# Fitting a minibinder to a phage T5 Orf172 domain

The binder covers a largely helical patch of its target, a bacteriophage T5 Orf172 DNA-binding domain-containing protein, where hydrophobic side chains lie between an acidic loop and nearby lysines. Every structure and binding effect described here is computed, not measured.

Target sequence: MYFVYIFANEDQRLIPRRTKVGYSRDPFYRLKSLQLHRLPHRGLQDIVIHSVYIIDDASEFSAKLLEKAAHKKFKPMRVNFGDKFDGHTEWFDVEPHVIEKFFLSVGAKQVPIDKLIAQEQKIRKSTKK

Starting binder: MTKEEIYEELTRRALELVDKGNIPGLKLFLKQLPKVMPGAESVSVEEFERRAEKYFSEIDKAQ

Predicted complex (target, then binder):
Amino acid sequence: MYFVYIFANEDQRLIPRRTKVGYSRDPFYRLKSLQLHRLPHRGLQDIVIHSVYIIDDASEFSAKLLEKAAHKKFKPMRVNFGDKFDGHTEWFDVEPHVIEKFFLSVGAKQVPIDKLIAQEQKIRKSTKK
Amino acid sequence: MTKEEIYEELTRRALELVDKGNIPGLKLFLKQLPKVMPGAESVSVEEFERRAEKYFSEIDKAQ
Repeated sequence: MYFVYIFANEDQRLIPRRTKVGYSRDPFYRLKSLQLHRLPHRGLQDIVIHSVYIIDDASEFSAKLLEKAAHKKFKPMRVNFGDKFDGHTEWFDVEPHVIEKFFLSVGAKQVPIDKLIAQEQKIRKSTKK
Repeated sequence: MTKEEIYEELTRRALELVDKGNIPGLKLFLKQLPKVMPGAESVSVEEFERRAEKYFSEIDKAQ
């Protein structure tokens, strides 16, 4: 099962805004991986999960396609960091709810974060055992 | 047509709908996508290609 996620700065008063669109089997693991890279000089200090979505078949291709669609639609708002790094083209100076509205308009379903936490805990138990 | 070429054509068509601002078309495209995709079951390249061609024809008619 693949999710499409929106990550954003916790403090939305920061300009430009830093809103990321991606897809993952585990958005929490993806967020932890991002935080370990410590990107304070790029304004990515306090990134949180804003929202998470699935498409009907929850396939990797459908999730990747929705990600690409969002990246294309919001390309004019893409943040210019001035350097190249992993994922530097996936951040947008746009309020997260604008991207949320786009996802809902094309039929994606929002997944409650608490249900996602419960599912992650089950996955970790099965991997450990 | 290879599986990779089919995936690229599906991608190109979805992104074309984004370029045109056709949100209802993109919604329908994404809803119908599971009918084309192999899913968890194994399908031949010929069956995948046949599903893909049928799907592309339906999208073209729907405009």

The binder has 63 residues in three helices. Its first helix runs along target F61, L65, K68 and K72, while its second reaches from target F102 and V106 to I55 and D57. Each round makes replacements in the parent sequence, the best binder so far.

## Round 1: L30F/K61A

Does L30F/K61A give the target a stronger partner than the parent sequence?

Prediction: No, a roughly equivalent one.

In the second helix, the larger F30 keeps leucine's contacts with target I55, L65 and V106 and adds L66. However, binder I23 loses target V106 and binder L33 loses target F61, so gains and losses may cancel. Binder position 61, in the third helix, has no lasting contact either way. The parent sequence stays.

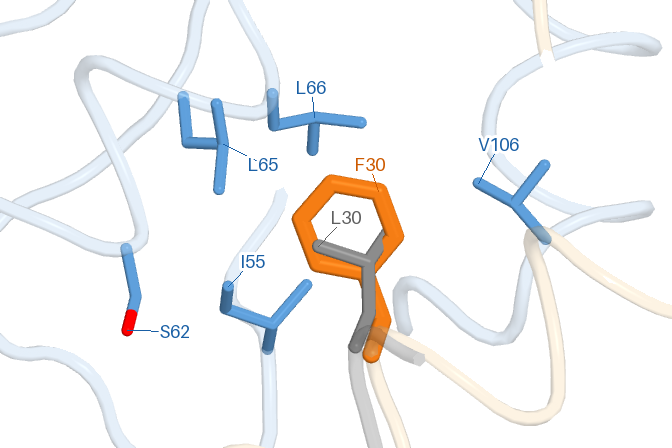
L30F beside target I55, L65, L66 and V106, with the old side chain gray, the new one orange and target residues blue. Here and below, any dashes link polar atoms that lie close in one sampled model; only those that persist from model to model count as bonds in the text.

## Round 2: L10H/I23K/L26F

Does L10H/I23K/L26F help or hurt?

Prediction: It hurts badly.

No reliable bound arrangement emerges. In the parent sequence, L10 lies against target F61, while I23 and L26 cover target F102 and V106. Polar or charged side chains probably suit these oily surfaces poorly, though the added bulk at 26 could also matter. The replacements are dropped.

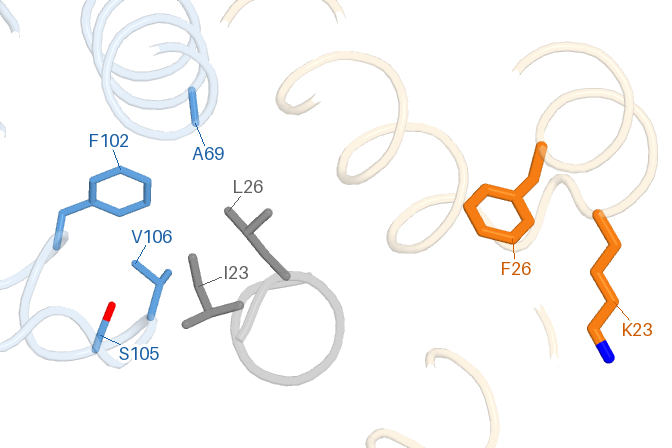
I23K/L26F laid onto the parent's pose, near target F102, S105 and V106.

## Round 3: L15Y/L30V

Is binding preserved in the L15Y/L30V variant?

Prediction: No, it is greatly reduced.

Y15, in the first helix, rests against target K68 and K72 as leucine does. The shorter V30 keeps target I55 and V106 but cannot reach L65, and binder A14 loses L65 too. Leaving that hydrophobic residue less covered may be the cost. The parent sequence stands.

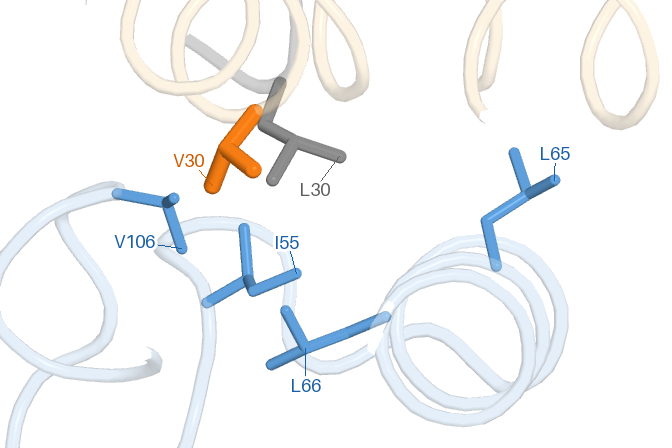
L30V with target I55, L65, L66 and V106.

## Round 4: L15P/L26R/K27F

Plainly put, does L15P/L26R/K27F help or harm binding?

Prediction: It harms binding severely.

The model cannot place this binder with confidence. Proline probably disrupts the helix facing target K68 and K72, and arginine brings charge to where L26 meets target F102 and V106. Either could obscure the effect of replacing K27, which touches target V106 and G107. Nothing carries forward.

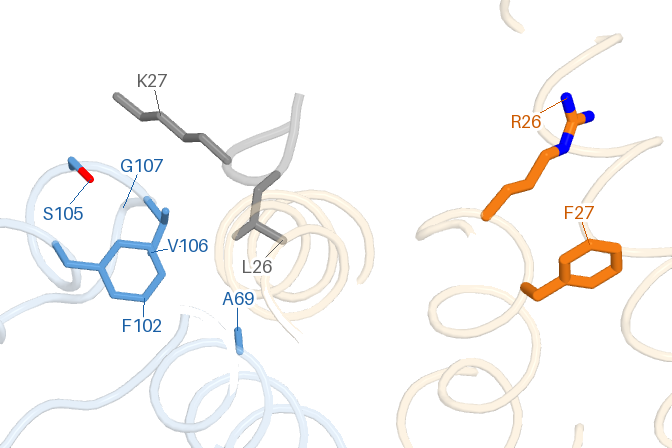
L26R/K27F laid onto the parent's pose, near target F102, V106 and G107.

## Round 5: A14R/L30Y/P34V

Would A14R/L30Y/P34V make a stronger partner for the target?

Prediction: No, a far weaker one.

The binding mode becomes uncertain. The parent's small A14 sits against target L65, where arginine may not fit, and tyrosine at 30 could bury a hydroxyl among hydrophobic residues. What valine does in place of P34, beside target D57, is unclear. The variant is set aside.

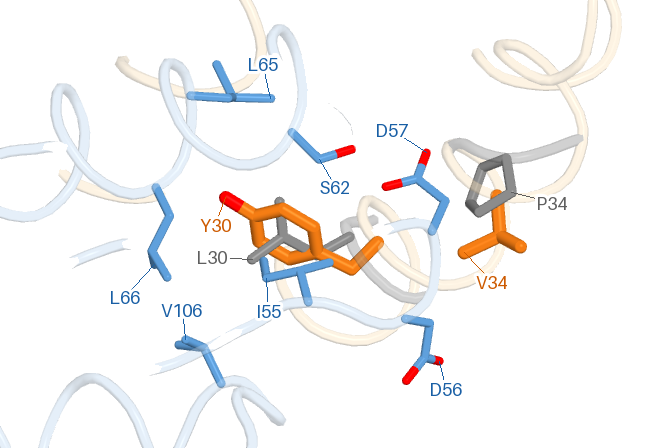
L30Y/P34V laid onto the parent's pose, near target I55, D57 and L65.

## Round 6: L30F/P34K/V45A

Does L30F/P34K/V45A help the binder or hurt it?

Prediction: It helps.

F30 extends leucine's contacts to target D56 and L66. K34 lies against target D56, whereas proline touches D57. A positive side chain plausibly suits this acidic loop, although no salt bridge appears. Position 45, in the third helix, stays clear of the target. L30F gives no net gain in round 1, so the credit belongs to the combination, which becomes the parent sequence.

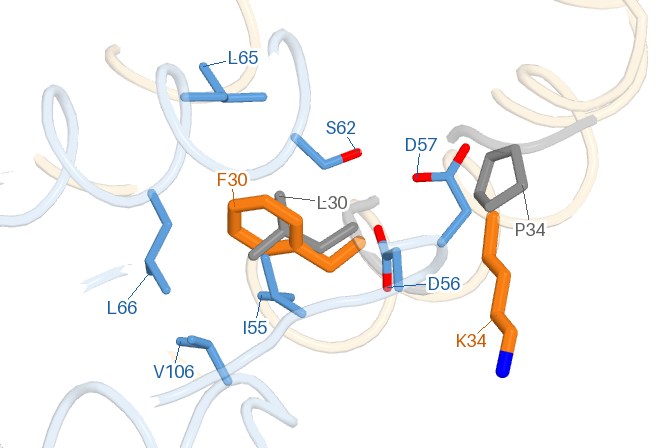
L30F/P34K with target I55, D56, D57, L65 and L66.

## Round 7: F29R/F30R/K34R

Does binding survive F29R/F30R/K34R?

Prediction: It is drastically reduced.

No dependable complex is found. F29 only grazes target L65, and arginine at 34 retains the charge beside target D56. The likeliest problem is therefore R30, which trades a ring nestled among target I55, L65, L66 and V106 for a charge that is costly to bury. The parent sequence stays.

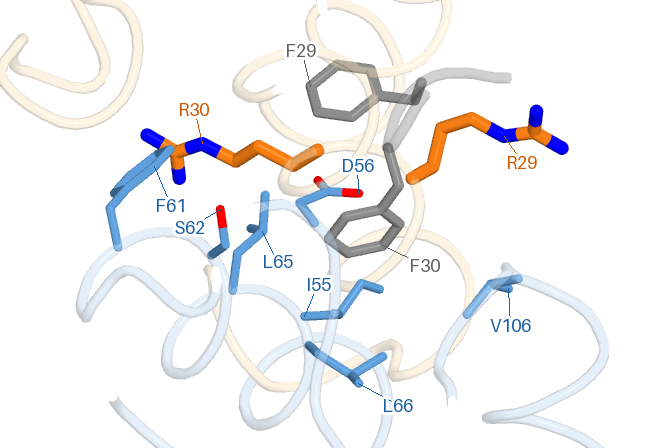
F29R/F30R laid onto the parent's pose, near target I55, L65, L66 and V106.

## Round 8: V18L/L33N/M37V

Is V18L/L33N/M37V helpful or harmful to binding?

Prediction: Harmful.

L18 keeps valine's contacts with target A69, K72 and K73 and also reaches F102. N33 and V37 still touch target F61, and N33 adds a hydrogen bond to target S62. These additions may not compensate for smaller side chains around F61, one of them polar. The replacements are not kept.

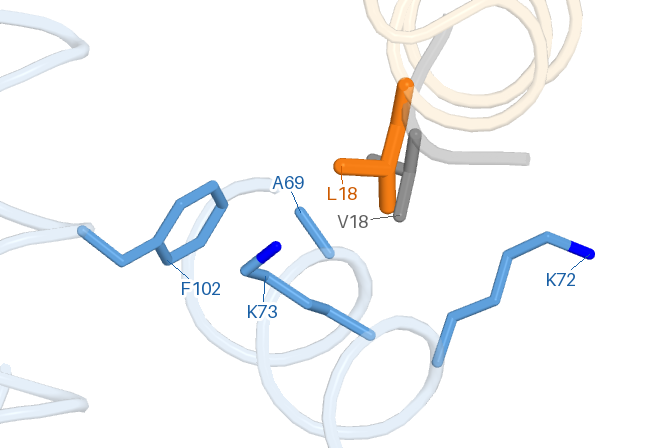
V18L with target A69, K72, K73 and F102.

## Round 9: V18R/I23A

Does the target gain a stronger partner with V18R/I23A?

Prediction: No, a much weaker one.

The binder has no convincing placement. Arginine at 18 would bring positive charge toward target K72 and K73, while alanine removes most of the side chain with which I23 covers target F102 and S105. Repulsion and lost packing are both plausible. The parent sequence remains.

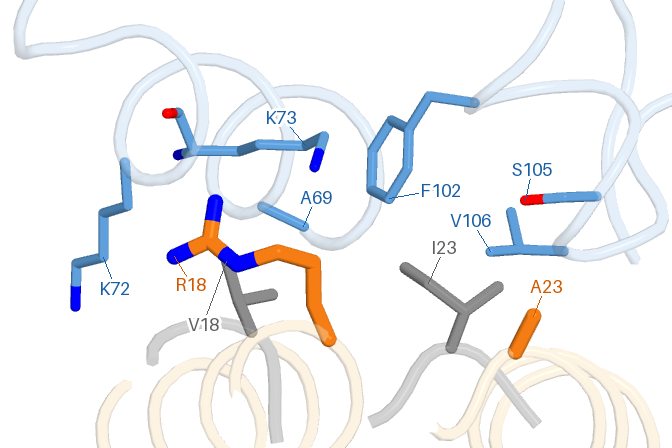
V18R/I23A with target K72, K73, F102 and S105.

## Round 10: L26F/L33R

Will L26F/L33R help or hurt?

Prediction: It hurts substantially.

R33 keeps leucine's contact with target F61, adding salt bridges to D56 and D57 and a hydrogen bond to S62. But F26 leaves target F102 for L65 and A69, and binder F30 loses target V106. The new polar contacts apparently cannot offset the rearranged hydrophobic packing. Both replacements are discarded.

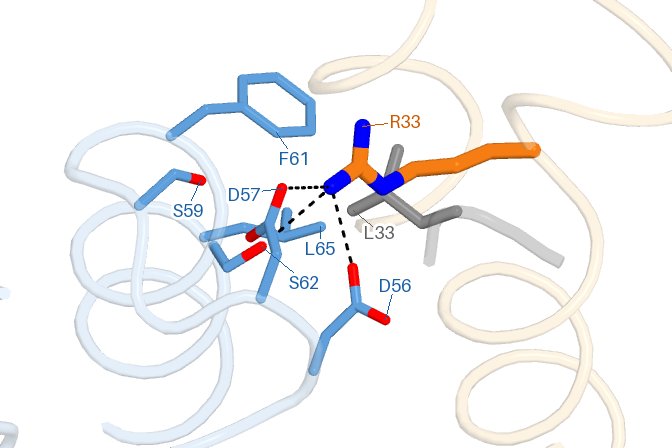
L33R with target D56, D57, F61 and S62.

## Round 11: L15V/F30W/K34I

Is binding maintained with L15V/F30W/K34I?

Prediction: No, it falls sharply.

No trustworthy bound structure results. Tryptophan may be too large for the space F30 fills between target I55 and L65. Isoleucine also removes the positive charge beside target D56, and valine shortens the side chain facing target K68 and K72. The parent sequence is unchanged.

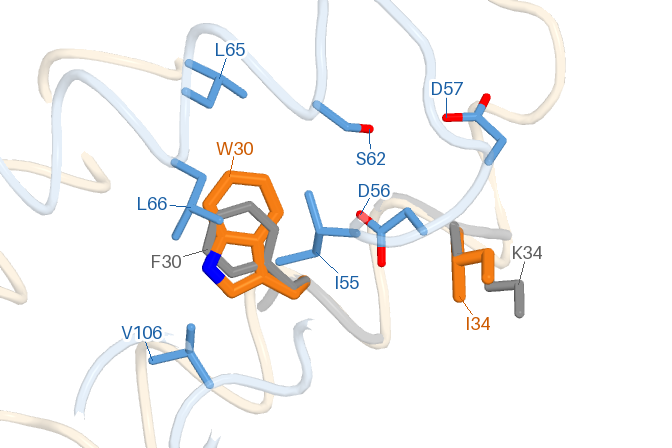
F30W/K34I with target I55, D56, L65 and L66.

## Round 12: L15F/K34E/M37R

Simply put, does L15F/K34E/M37R help or harm?

Prediction: It harms binding.

F15 retains leucine's contacts with target K68 and K72, and R37 adds a salt bridge to target D57 while still touching F61. However, E34 puts negative charge near target D56 and D57, probably repelling them, and binder T11 and A14 lose target L65. The variant is dropped.

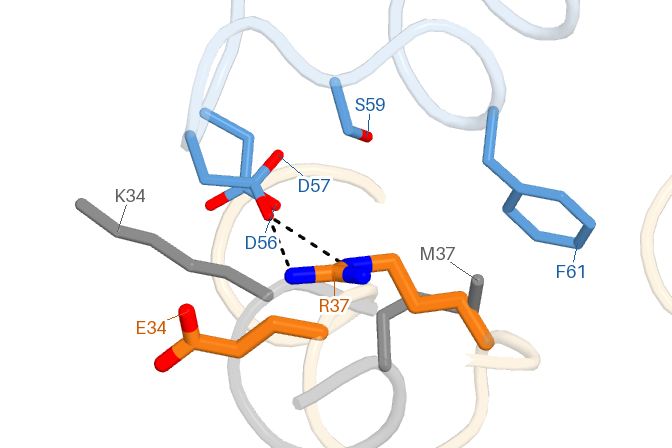
K34E/M37R near target D56, D57 and F61, with the old binder laid onto the new pose.

## Round 13: L15S/L33I/M37N

Is L15S/L33I/M37N a stronger partner than the parent sequence?

Prediction: No, a weaker one.

S15 keeps target K72 but loses K68. I33 and N37 stay against target F61, with I33 also reaching L65. As in rounds 3 and 12, which also replace L15, binder A14 loses target L65 and binder D19 loses its packing against target K72. Leucine may therefore help seat the first helix, and the parent sequence stays.

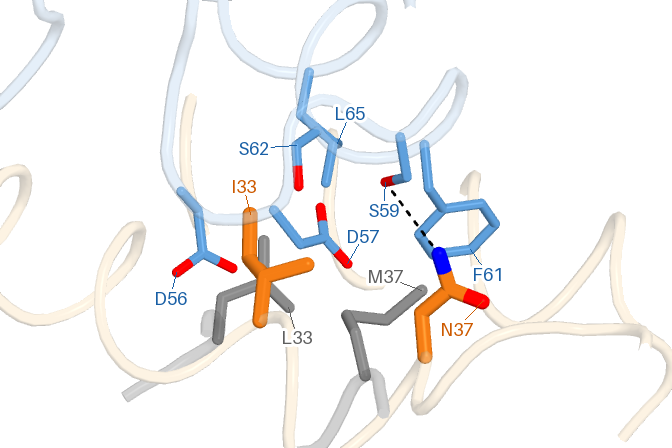
L33I/M37N with target F61, S62 and L65.

## Round 14: G25L/E58V

Does G25L/E58V help or hurt binding?

Prediction: It helps.

Neither position makes lasting contact with the target before or after, so the contacts do not explain the gain. Leucine favors a helix more than glycine does and might steady the second helix, but its effect cannot be separated from that of V58 in the third. This variant becomes the parent sequence.

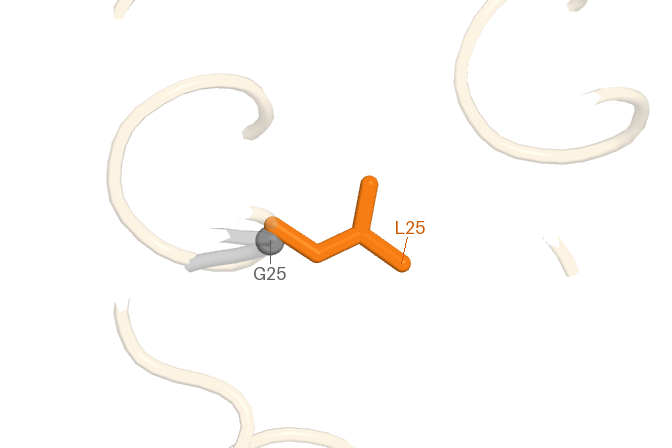
G25L, with no target residue close enough to draw.

## Round 15: I23Q/F30M/M37K

Is binding preserved with I23Q/F30M/M37K?

Prediction: No, it is much reduced.

Q23 stays against target F102 and hydrogen-bonds to S105. K37 keeps target F61, adding salt bridges to D56 and D57 and hydrogen bonds to S59 and S62. Yet M30 holds only target I55 and L65, giving up phenylalanine's contacts with D56, L66 and V106. Lost packing again seems to outweigh polar gains, and nothing is kept.

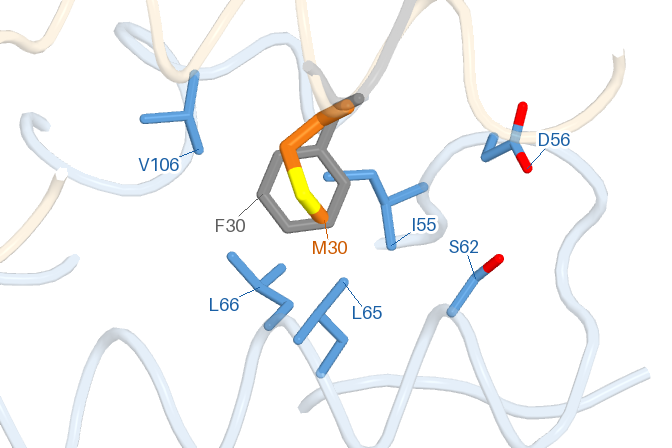
F30M with target I55, D56, L65, L66 and V106.

## Round 16: K54N/K61A

In plain terms, does K54N/K61A help or harm binding?

Prediction: It harms binding greatly.

Both positions lie in the third helix, without lasting target contact in either form. Binder F30 loses target D56, but other contacts appear, and these shifts hardly explain so large a drop. Removing the lysines might affect the binder's fold or overall charge. The parent sequence stands.

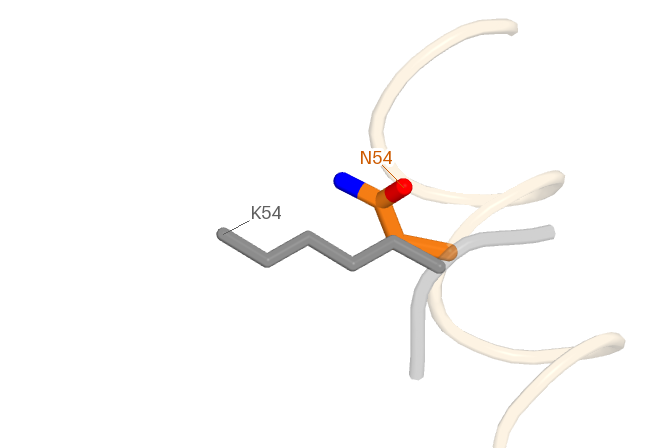
K54N, with no target residue near enough to be shown.

## What the target wants

The best design comes from round 14. It carries G25L/L30F/P34K/V45A/E58V and is predicted to bind far better than the starting binder, with a confidently modelled interface.

Final binder: MTKEEIYEELTRRALELVDKGNIPLLKLFFKQLKKVMPGAESVSAEEFERRAEKYFSVIDKAQ

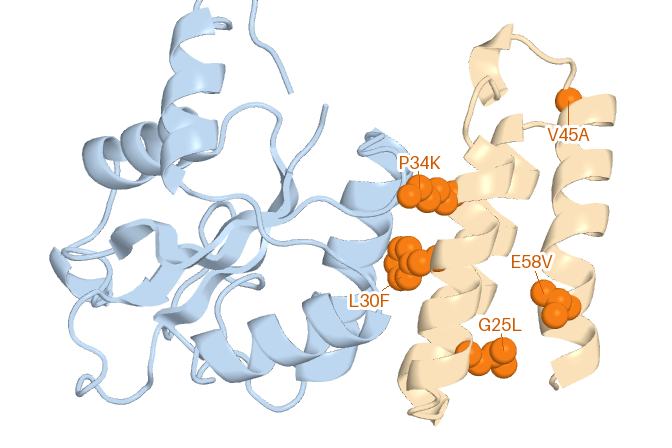
The final complex, with the target pale blue, the binder pale orange and side chains that differ from the start as orange spheres.

Because every round combines replacements, preferences at single positions are inferences. The predictions favor a well-fitted hydrophobic center, with binder F30 against target I55, L65, L66 and V106. Binder I23 and L26 cover target F102, while binder Y7, L33 and M37 surround target F61. Along the first helix, compact T11 and A14 meet target L65, and hydrophobic L15 and V18 lie against the target's lysine-bearing helix.

Charge is favored at the edges, with binder K34 beside target D56 and binder D19 forming a salt bridge with target K72. Away from the interface, the predictions favor L25 with V58, and keeping the K54 and K61 pair.

They argue against burying charge in the hydrophobic center, putting proline within the first helix, placing an acidic side chain at 34, or giving up close packing for extra salt bridges and hydrogen bonds.